# Nanobody against PqqD: how replacements at the interface fared

The binder covers a patch of the target where helices meet short loops. The patch is rich in acidic side chains, with two lysines at one edge and a few small or greasy residues between the charges. The target is coenzyme PQQ synthesis protein D (PqqD) from Clostridium collagenovorans, and the binder is a nanobody. No binder described here was made or tested; structures and outcomes alike are computed, and every binding effect is a prediction.

Target sequence: MIQDVIWETKGLIKKIEVINMEIKLNKNIVYRYESKLFGGKTFIFNINDQKILLSDILAFDILRLIENEARSVEEIICTMNEKYKRDISDKIRVFISKMCSNQILIQN

Starting nanobody sequence: QVQLQESGGGLVQSGGSLRLSCAASRNISRLYGTGWYRQAPGNQRELVASIGSSGYTEYVDSVKGRFTISRDIAENTVYLQMNSLNPEDTAVYYCKGKSVIRGRKYEYWGKGTQVTVSS

Co-folded model of the target and the binder:
Amino acid sequence: MIQDVIWETKGLIKKIEVINMEIKLNKNIVYRYESKLFGGKTFIFNINDQKILLSDILAFDILRLIENEARSVEEIICTMNEKYKRDISDKIRVFISKMCSNQILIQN
Amino acid sequence: QVQLQESGGGLVQSGGSLRLSCAASRNISRLYGTGWYRQAPGNQRELVASIGSSGYTEYVDSVKGRFTISRDIAENTVYLQMNSLNPEDTAVYYCKGKSVIRGRKYEYWGKGTQVTVSS
């Protein structure tokens, strides 16, 4: 059974409201969206520790947005809220916190 | 501050094509959204097409299939390819950019370029 990322970093969720922080994709991270598996899943493979995380299409969109250039959390939120036509800020903050705690995303 | 400068407008016959360019003074990849708006006499300025920093595009229904928004990050330029033009497309076209810096949202506008489509 494939599970969503369930890791939380207490305190980091509150710190995501620090609006100057820029986030980048760590080295040796591979990700891919598979539309035909389980209704669509993003596979995130961390070569550094050989762990695999599964997430949704929002994860793919965020990782693609930042793969070539670090961005502030606010830039990511504004970009995704416009793409999705709704306020998904809290979901994005939770995602970024979980990815930071798993060393997929790092502070720039 | 981002400065935006449109070019490529002009007079064209119905059925023709034009390509508008919007040159930005700063890295457009740091704008979370860019787009083209137009304003015809007596009307409000309306969105024509937008492209987000993710590459996601949106079009007003009246231009879908005829207009294509794109960007060239290396050239710091956003484009609007306009095909199958008709007189109802006549307007001043404006480029818009959006950024967010330290909790504040900023909008930047070009001066506009006239597009006139004759019948």

Residues are numbered sequentially along each chain shown. In the starting model, the binder's CDR1 lay over the acidic side. Its R30 formed salt bridges with the target's E22, E69 and E75, while sitting close to the like-charged R71. S29 hydrogen-bonded to E69 and, through its backbone, to R71. Y32 rested against C78, T79 and E82. In CDR2, S53 hydrogen-bonded to T79, Y56 lay against K83, and E58 formed a salt bridge with K85. In CDR3, K98 paired with E82, V100 sat against E74, E75 and C78, R102 lay against N20, and the backbone of G103 hydrogen-bonded to E74.

1. The first mutant carried S to A at position 53, in CDR2. The serine had hydrogen-bonded to the target's T79. Predicted effect of the replacement: strongly unfavorable for binding. The best design so far remained the starting one. The model could not place the mutant reliably, so its new contacts are unknown. Alanine has no hydroxyl and cannot make that hydrogen bond, though whether this alone explains so large a fall is unclear.

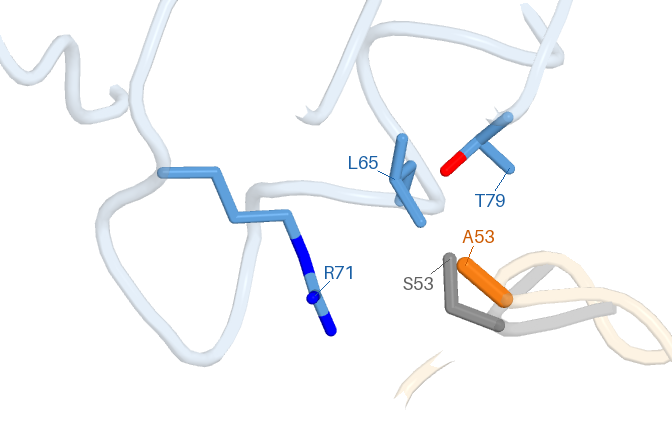
S53A laid onto the earlier design's pose, with the old side chain in gray, the new one in orange and the target's L65, R71 and T79 in blue. Only one of the repeated predictions is pictured each time, with dashes for its possible hydrogen bonds; the text counts only contacts that most of the models share.

2. Next came Y to D at position 56, further along CDR2, where the tyrosine had lain against the target's K83. It was this replacement whose consequences were computed, and predicted binding worsened greatly. The starting design was kept. No dependable placement came out of the model. An acid near a lysine should be favorable on charge alone, so the contacts do not explain the result.

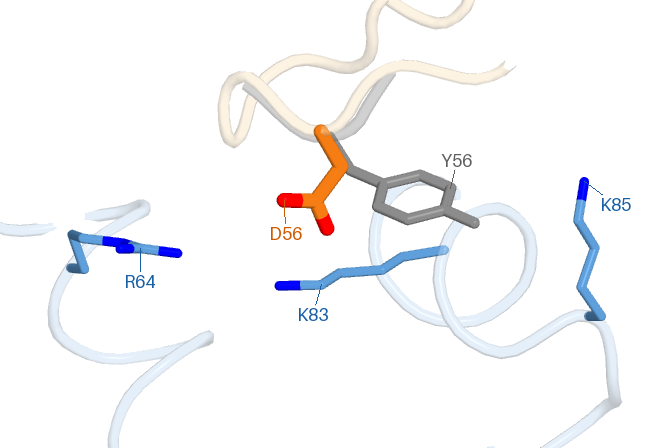
Y56D laid onto the earlier design's pose, near the target's R64, K83 and K85.

3. This mutant combined Y to L at position 32 in CDR1 with K to S at position 105 in CDR3. Y32 had rested against the target's C78, T79 and E82; K105 had only grazed C78. The double mutant behaved as a severely compromised binder in the prediction, and neither replacement was carried forward. Its interface could not be read with confidence. Leucine lacks the tyrosine's aromatic ring and hydroxyl, which may have mattered, but the two changes were not separated.

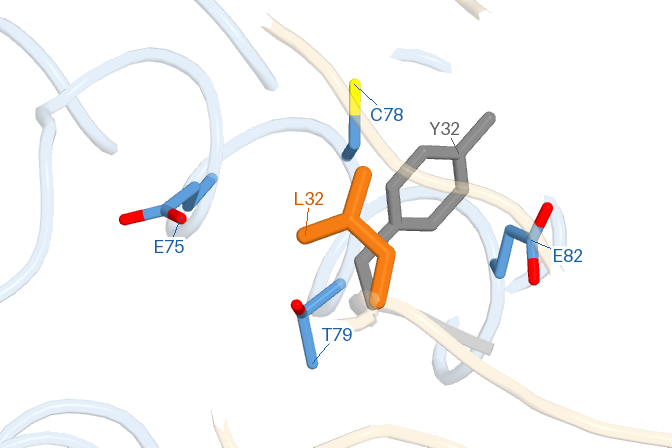
Y32L laid onto the earlier design's pose, beside the target's E75, C78, T79 and E82.

4. Here R to Y at position 30 was paired with Y to G at position 56. R30 had bridged the target's E22, E69 and E75, and Y56 had lain against K83. The predicted affinity of the pair trailed far behind that of the best design so far, which stayed unchanged. The model gave no trustworthy contacts. Tyrosine carries no positive charge to answer the three acids, and glycine has no side chain to cover K83; either loss could have contributed.

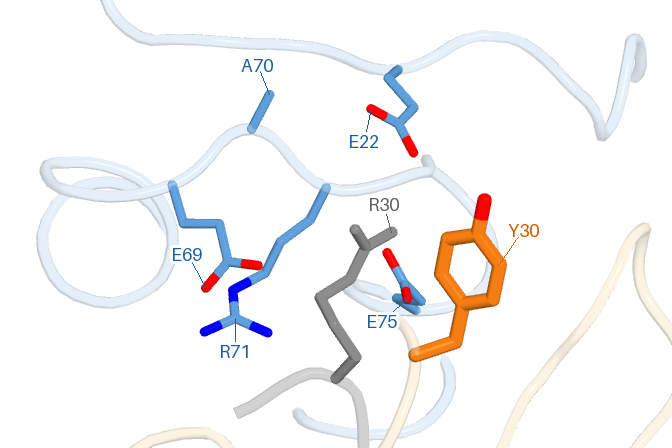
R30Y laid onto the earlier design's pose, among the target's E22, E69, A70, R71 and E75.

5. R to K at position 30 was then tried alone, keeping the positive charge that had faced the target's E22, E69 and E75. Predicted effect: strongly unfavorable for binding. The arginine stayed. The lysine's contacts could not be established. Charge alone was apparently not enough; arginine's broader charged group may be better suited to engaging several acids at once.

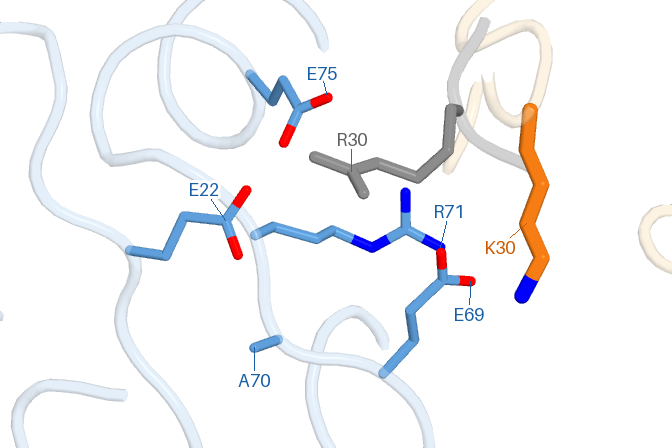
R30K laid onto the earlier design's pose, among the target's E22, E69, A70, R71 and E75.

6. In CDR3, V to P was made at position 100, where the valine had sat against the target's E74, E75 and C78. It was this replacement whose consequences were examined, and predicted binding became far worse. The valine was retained. The mutant's pose was too uncertain to yield contacts. Proline is also nonpolar, so lost greasiness is an unlikely cause; its rigid ring may have disturbed the loop.

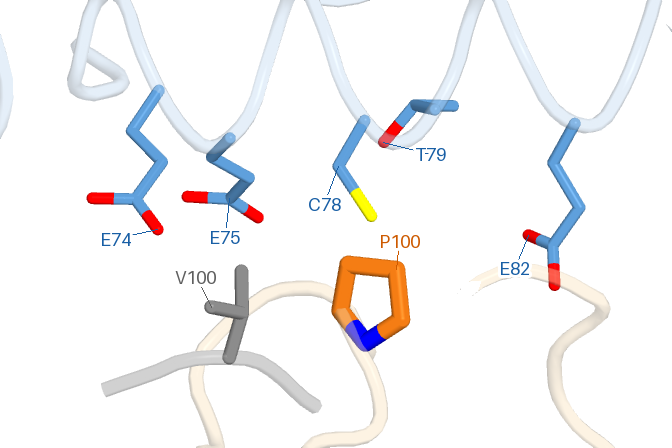
V100P with the target's E74, E75, C78, T79 and E82.

7. Position 56 was revisited with Y to R, again replacing the tyrosine that lay against the target's K83. The mutant behaved as a severely compromised binder by prediction, and the best design so far did not change. Its placement was unreliable. Arginine would bring a second positive charge towards K83 and the neighboring K85, so repulsion is a plausible reason.

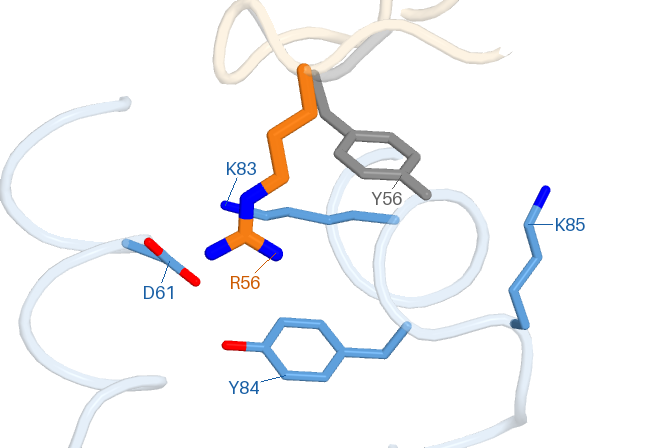
Y56R laid onto the earlier design's pose, near the target's D61, K83, Y84 and K85.

8. G to K at position 103 altered the CDR3 glycine whose backbone had hydrogen-bonded to the target's E74. The predicted affinity of this mutant fell far short of the best design so far, and the glycine was kept. No firm contacts were available for the lysine. Its charge could in principle suit E74, so the likelier problem is the bulk of a long side chain where there had been none.

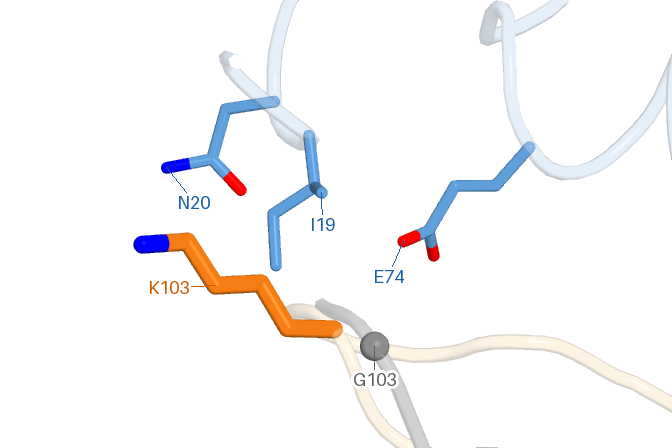
G103K laid onto the earlier design's pose, near the target's I19, N20 and E74.

9. Two replacements were combined: R to W at position 30 and S to G at position 53. The first removed the arginine that bridged the target's E22, E69 and E75; the second removed the serine that hydrogen-bonded to T79. Predicted effect of the pair: strongly unfavorable for binding. Neither was kept. The model did not settle on a reliable interface. Tryptophan is large but uncharged and cannot replace the salt bridges, while glycine cannot replace the serine's hydrogen bond; their shares remain unknown.

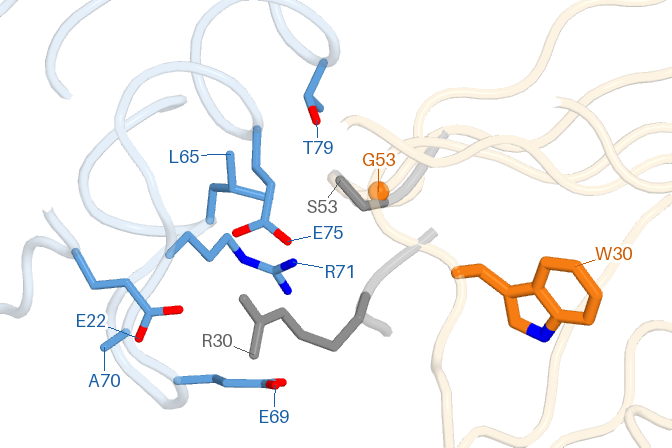
R30W and S53G laid onto the earlier design's pose, with the target's E22, L65, E69, A70, R71, E75 and T79.

10. This mutant joined S to Y at position 53 with G to A at position 103. The serine had hydrogen-bonded to the target's T79, and the glycine's backbone to E74. It was the combination whose consequences were computed, and predicted binding worsened greatly. Both original residues stayed. The new contacts could not be determined. Tyrosine is much bulkier than serine and may have crowded the surface, but the pair does not show which change did the harm.

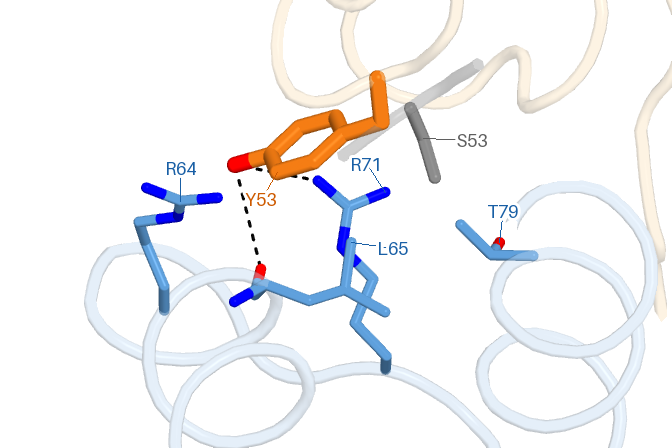
S53Y with the target's R64, L65, R71 and T79.

11. Two CDR2 replacements were made together: G to T at position 52 and E to D at position 58. G52 had made no steady contact with the target, whereas E58 had formed a salt bridge with K85. The double mutant behaved as an improved binder in the prediction, and both replacements were carried forward. T52 now lightly touched the target's T79, E82 and K83, and D58 kept the salt bridge with K85. The added side chain at position 52 may have helped, but the gain cannot be assigned to either change.

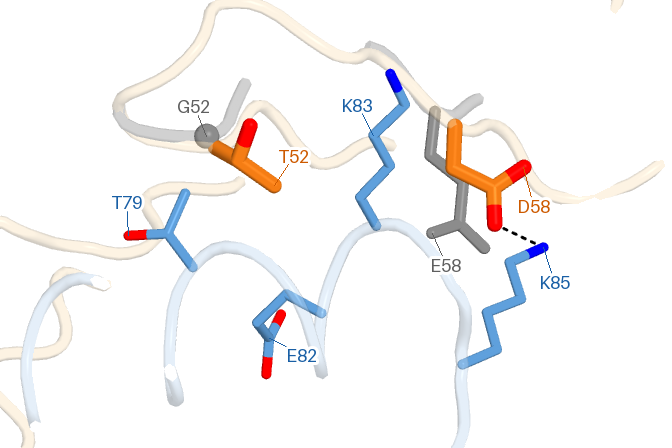
G52T and E58D with the target's T79, E82, K83 and K85.

12. On this new background, N to M was made at position 27 in CDR1, where the asparagine had barely reached the target's E69. The predicted affinity of the mutant dropped far below that of the best design so far, and N27 was retained. No reliable pose emerged. Methionine is less polar and suits an acidic neighbor poorly, yet so slight an original contact does not explain so large a loss.

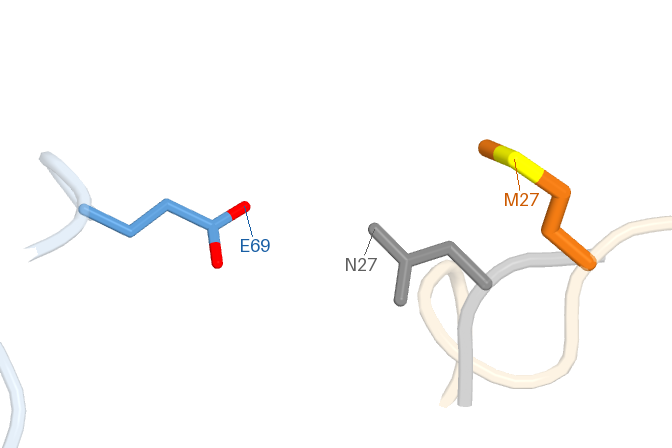
N27M laid onto the earlier design's pose, near the target's E69.

13. Y to K at position 56 was combined with R to G at position 102. Y56 still lay against the target's K83; R102 now sat against I19, with its backbone hydrogen-bonded to E74. Predicted effect of the pair: strongly unfavorable for binding. Both were dropped. The contacts could not be read. Lysine would face K83 with like charge, and glycine would give up the arginine's side-chain contact, but the two effects were not isolated.

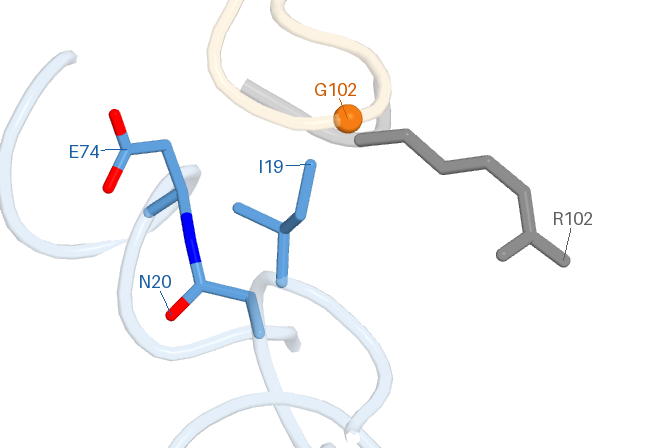
R102G with the target's I19, N20 and E74.

14. Y to D at position 56 was tried again, now with T52 and D58 in place. The tyrosine had still been resting against the target's K83. It was this replacement whose consequences were recomputed, and predicted binding improved. D56 was carried forward. It stayed against K83 and added a salt bridge to it, a likely reason for the gain. The same replacement had failed in the starting design, so its predicted value depends on the background.

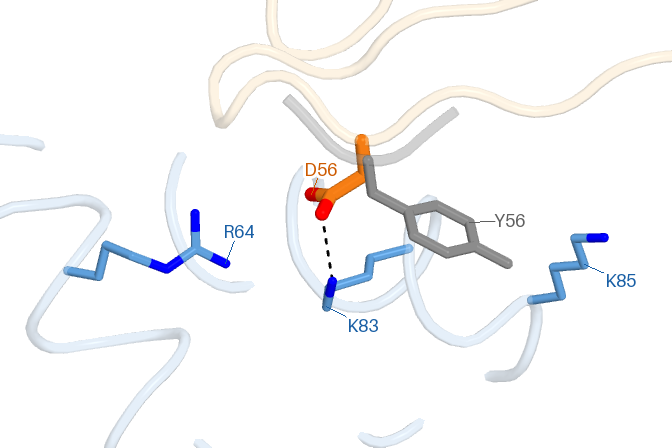
Y56D with the target's R64, K83 and K85.

15. V to P at position 100 was also repeated, again replacing the valine that sat against the target's E74, E75 and C78. The mutant behaved as a severely compromised binder by prediction, and the valine stayed. Once more the model offered no dependable contacts. The changed CDR2 did not rescue the proline, which fits the idea that its rigidity suits this loop badly.

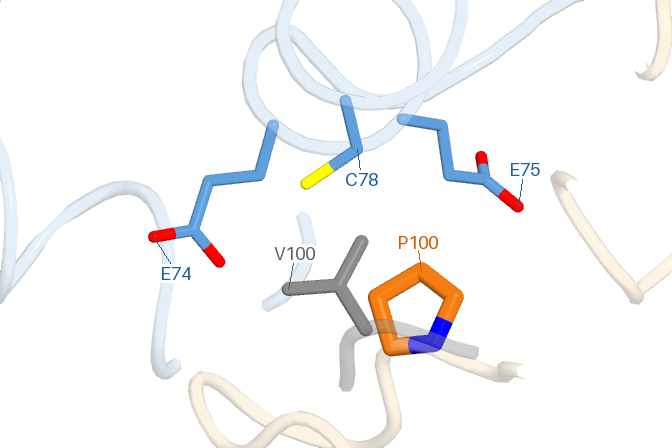
V100P laid onto the earlier design's pose, beside the target's E74, E75 and C78.

16. S to A at position 53 returned on the updated background, where the serine still hydrogen-bonded to the target's T79. The predicted affinity of this mutant exceeded that of the best design so far, and A53 was carried forward. The hydrogen bond was gone, but the alanine lay against T79. A small nonpolar contact may serve here as well as the polar one did; why it failed earlier is not evident from the contacts.

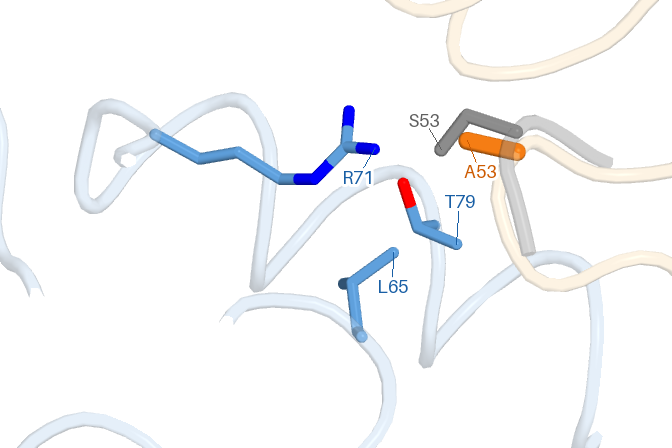
S53A with the target's L65, R71 and T79.

17. Finally, Y to I was made at position 32, where the tyrosine had rested against the target's C78, T79 and E82. Predicted effect: strongly unfavorable for binding. Y32 was kept. The isoleucine touched only C78, and elsewhere T52 lost its contact with E82 and R102 its contact with N20. The smaller, non-aromatic side chain probably covered too little of the surface.

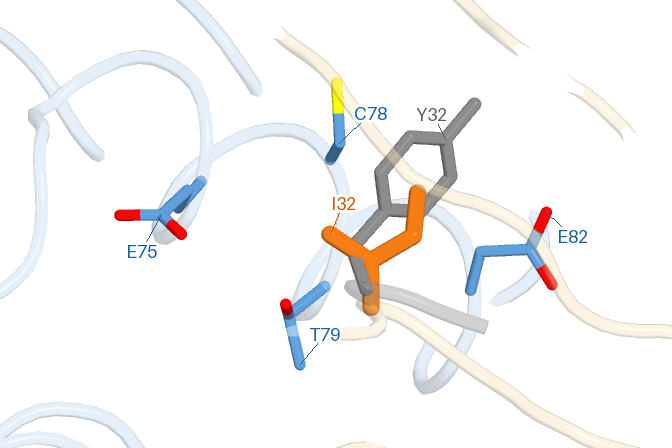
Y32I with the target's E75, C78, T79 and E82.

The overall best was therefore the mutant from the sixteenth trial, carrying G52T, S53A, Y56D and E58D. It was predicted to bind far better than the starting design.

Final nanobody sequence: QVQLQESGGGLVQSGGSLRLSCAASRNISRLYGTGWYRQAPGNQRELVASITASGDTDYVDSVKGRFTISRDIAENTVYLQMNSLNPEDTAVYYCKGKSVIRGRKYEYWGKGTQVTVSS

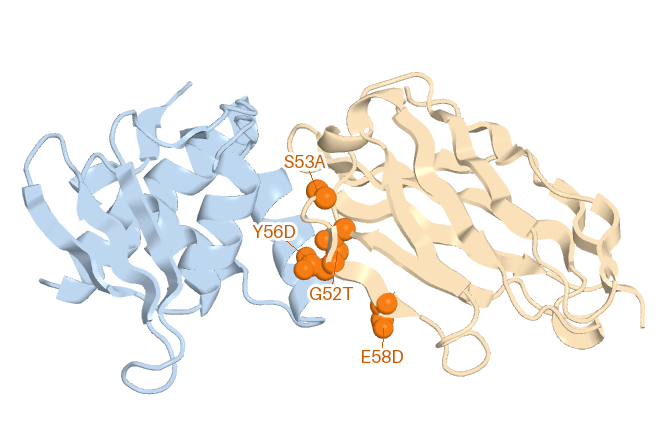
The whole final complex, with the target in pale blue, the binder in pale orange and the side chains that differ from the start as orange spheres.

What this target wants from a binder

The predictions favor matching charge to each part of the surface. Facing the target's E22, E69 and E75, they favor arginine at position 30: lysine failed alone, and tyrosine and tryptophan failed in pairs. Facing K83 and K85, they favor acids at positions 56 and 58. Arginine at 56 failed alone and lysine failed in a pair, so positive charge there is best avoided. Aspartate at 56 helped only after the changes at 52 and 58.

Between the charged regions, the predictions favor an aromatic tyrosine at position 32, against C78, T79 and E82; isoleucine failed alone, and leucine failed in a pair. Position 53, beside T79, favors a small side chain, with alanine preferred in the later background but not in the first. Tyrosine and glycine there failed only in company, so neither is judged separately.

In CDR3, the predictions favor valine over proline at position 100 and glycine over lysine at position 103, where the backbone meets E74. R102 is probably worth keeping, though it was changed only alongside position 56. K98, paired with E82, and S29, bonded to E69 and R71, were never varied; their contacts in the final model are a reason to leave them alone, not proof that they are essential. The broader lesson is to retest a failed replacement once its neighbors change: two recovered here, while proline at position 100 did not.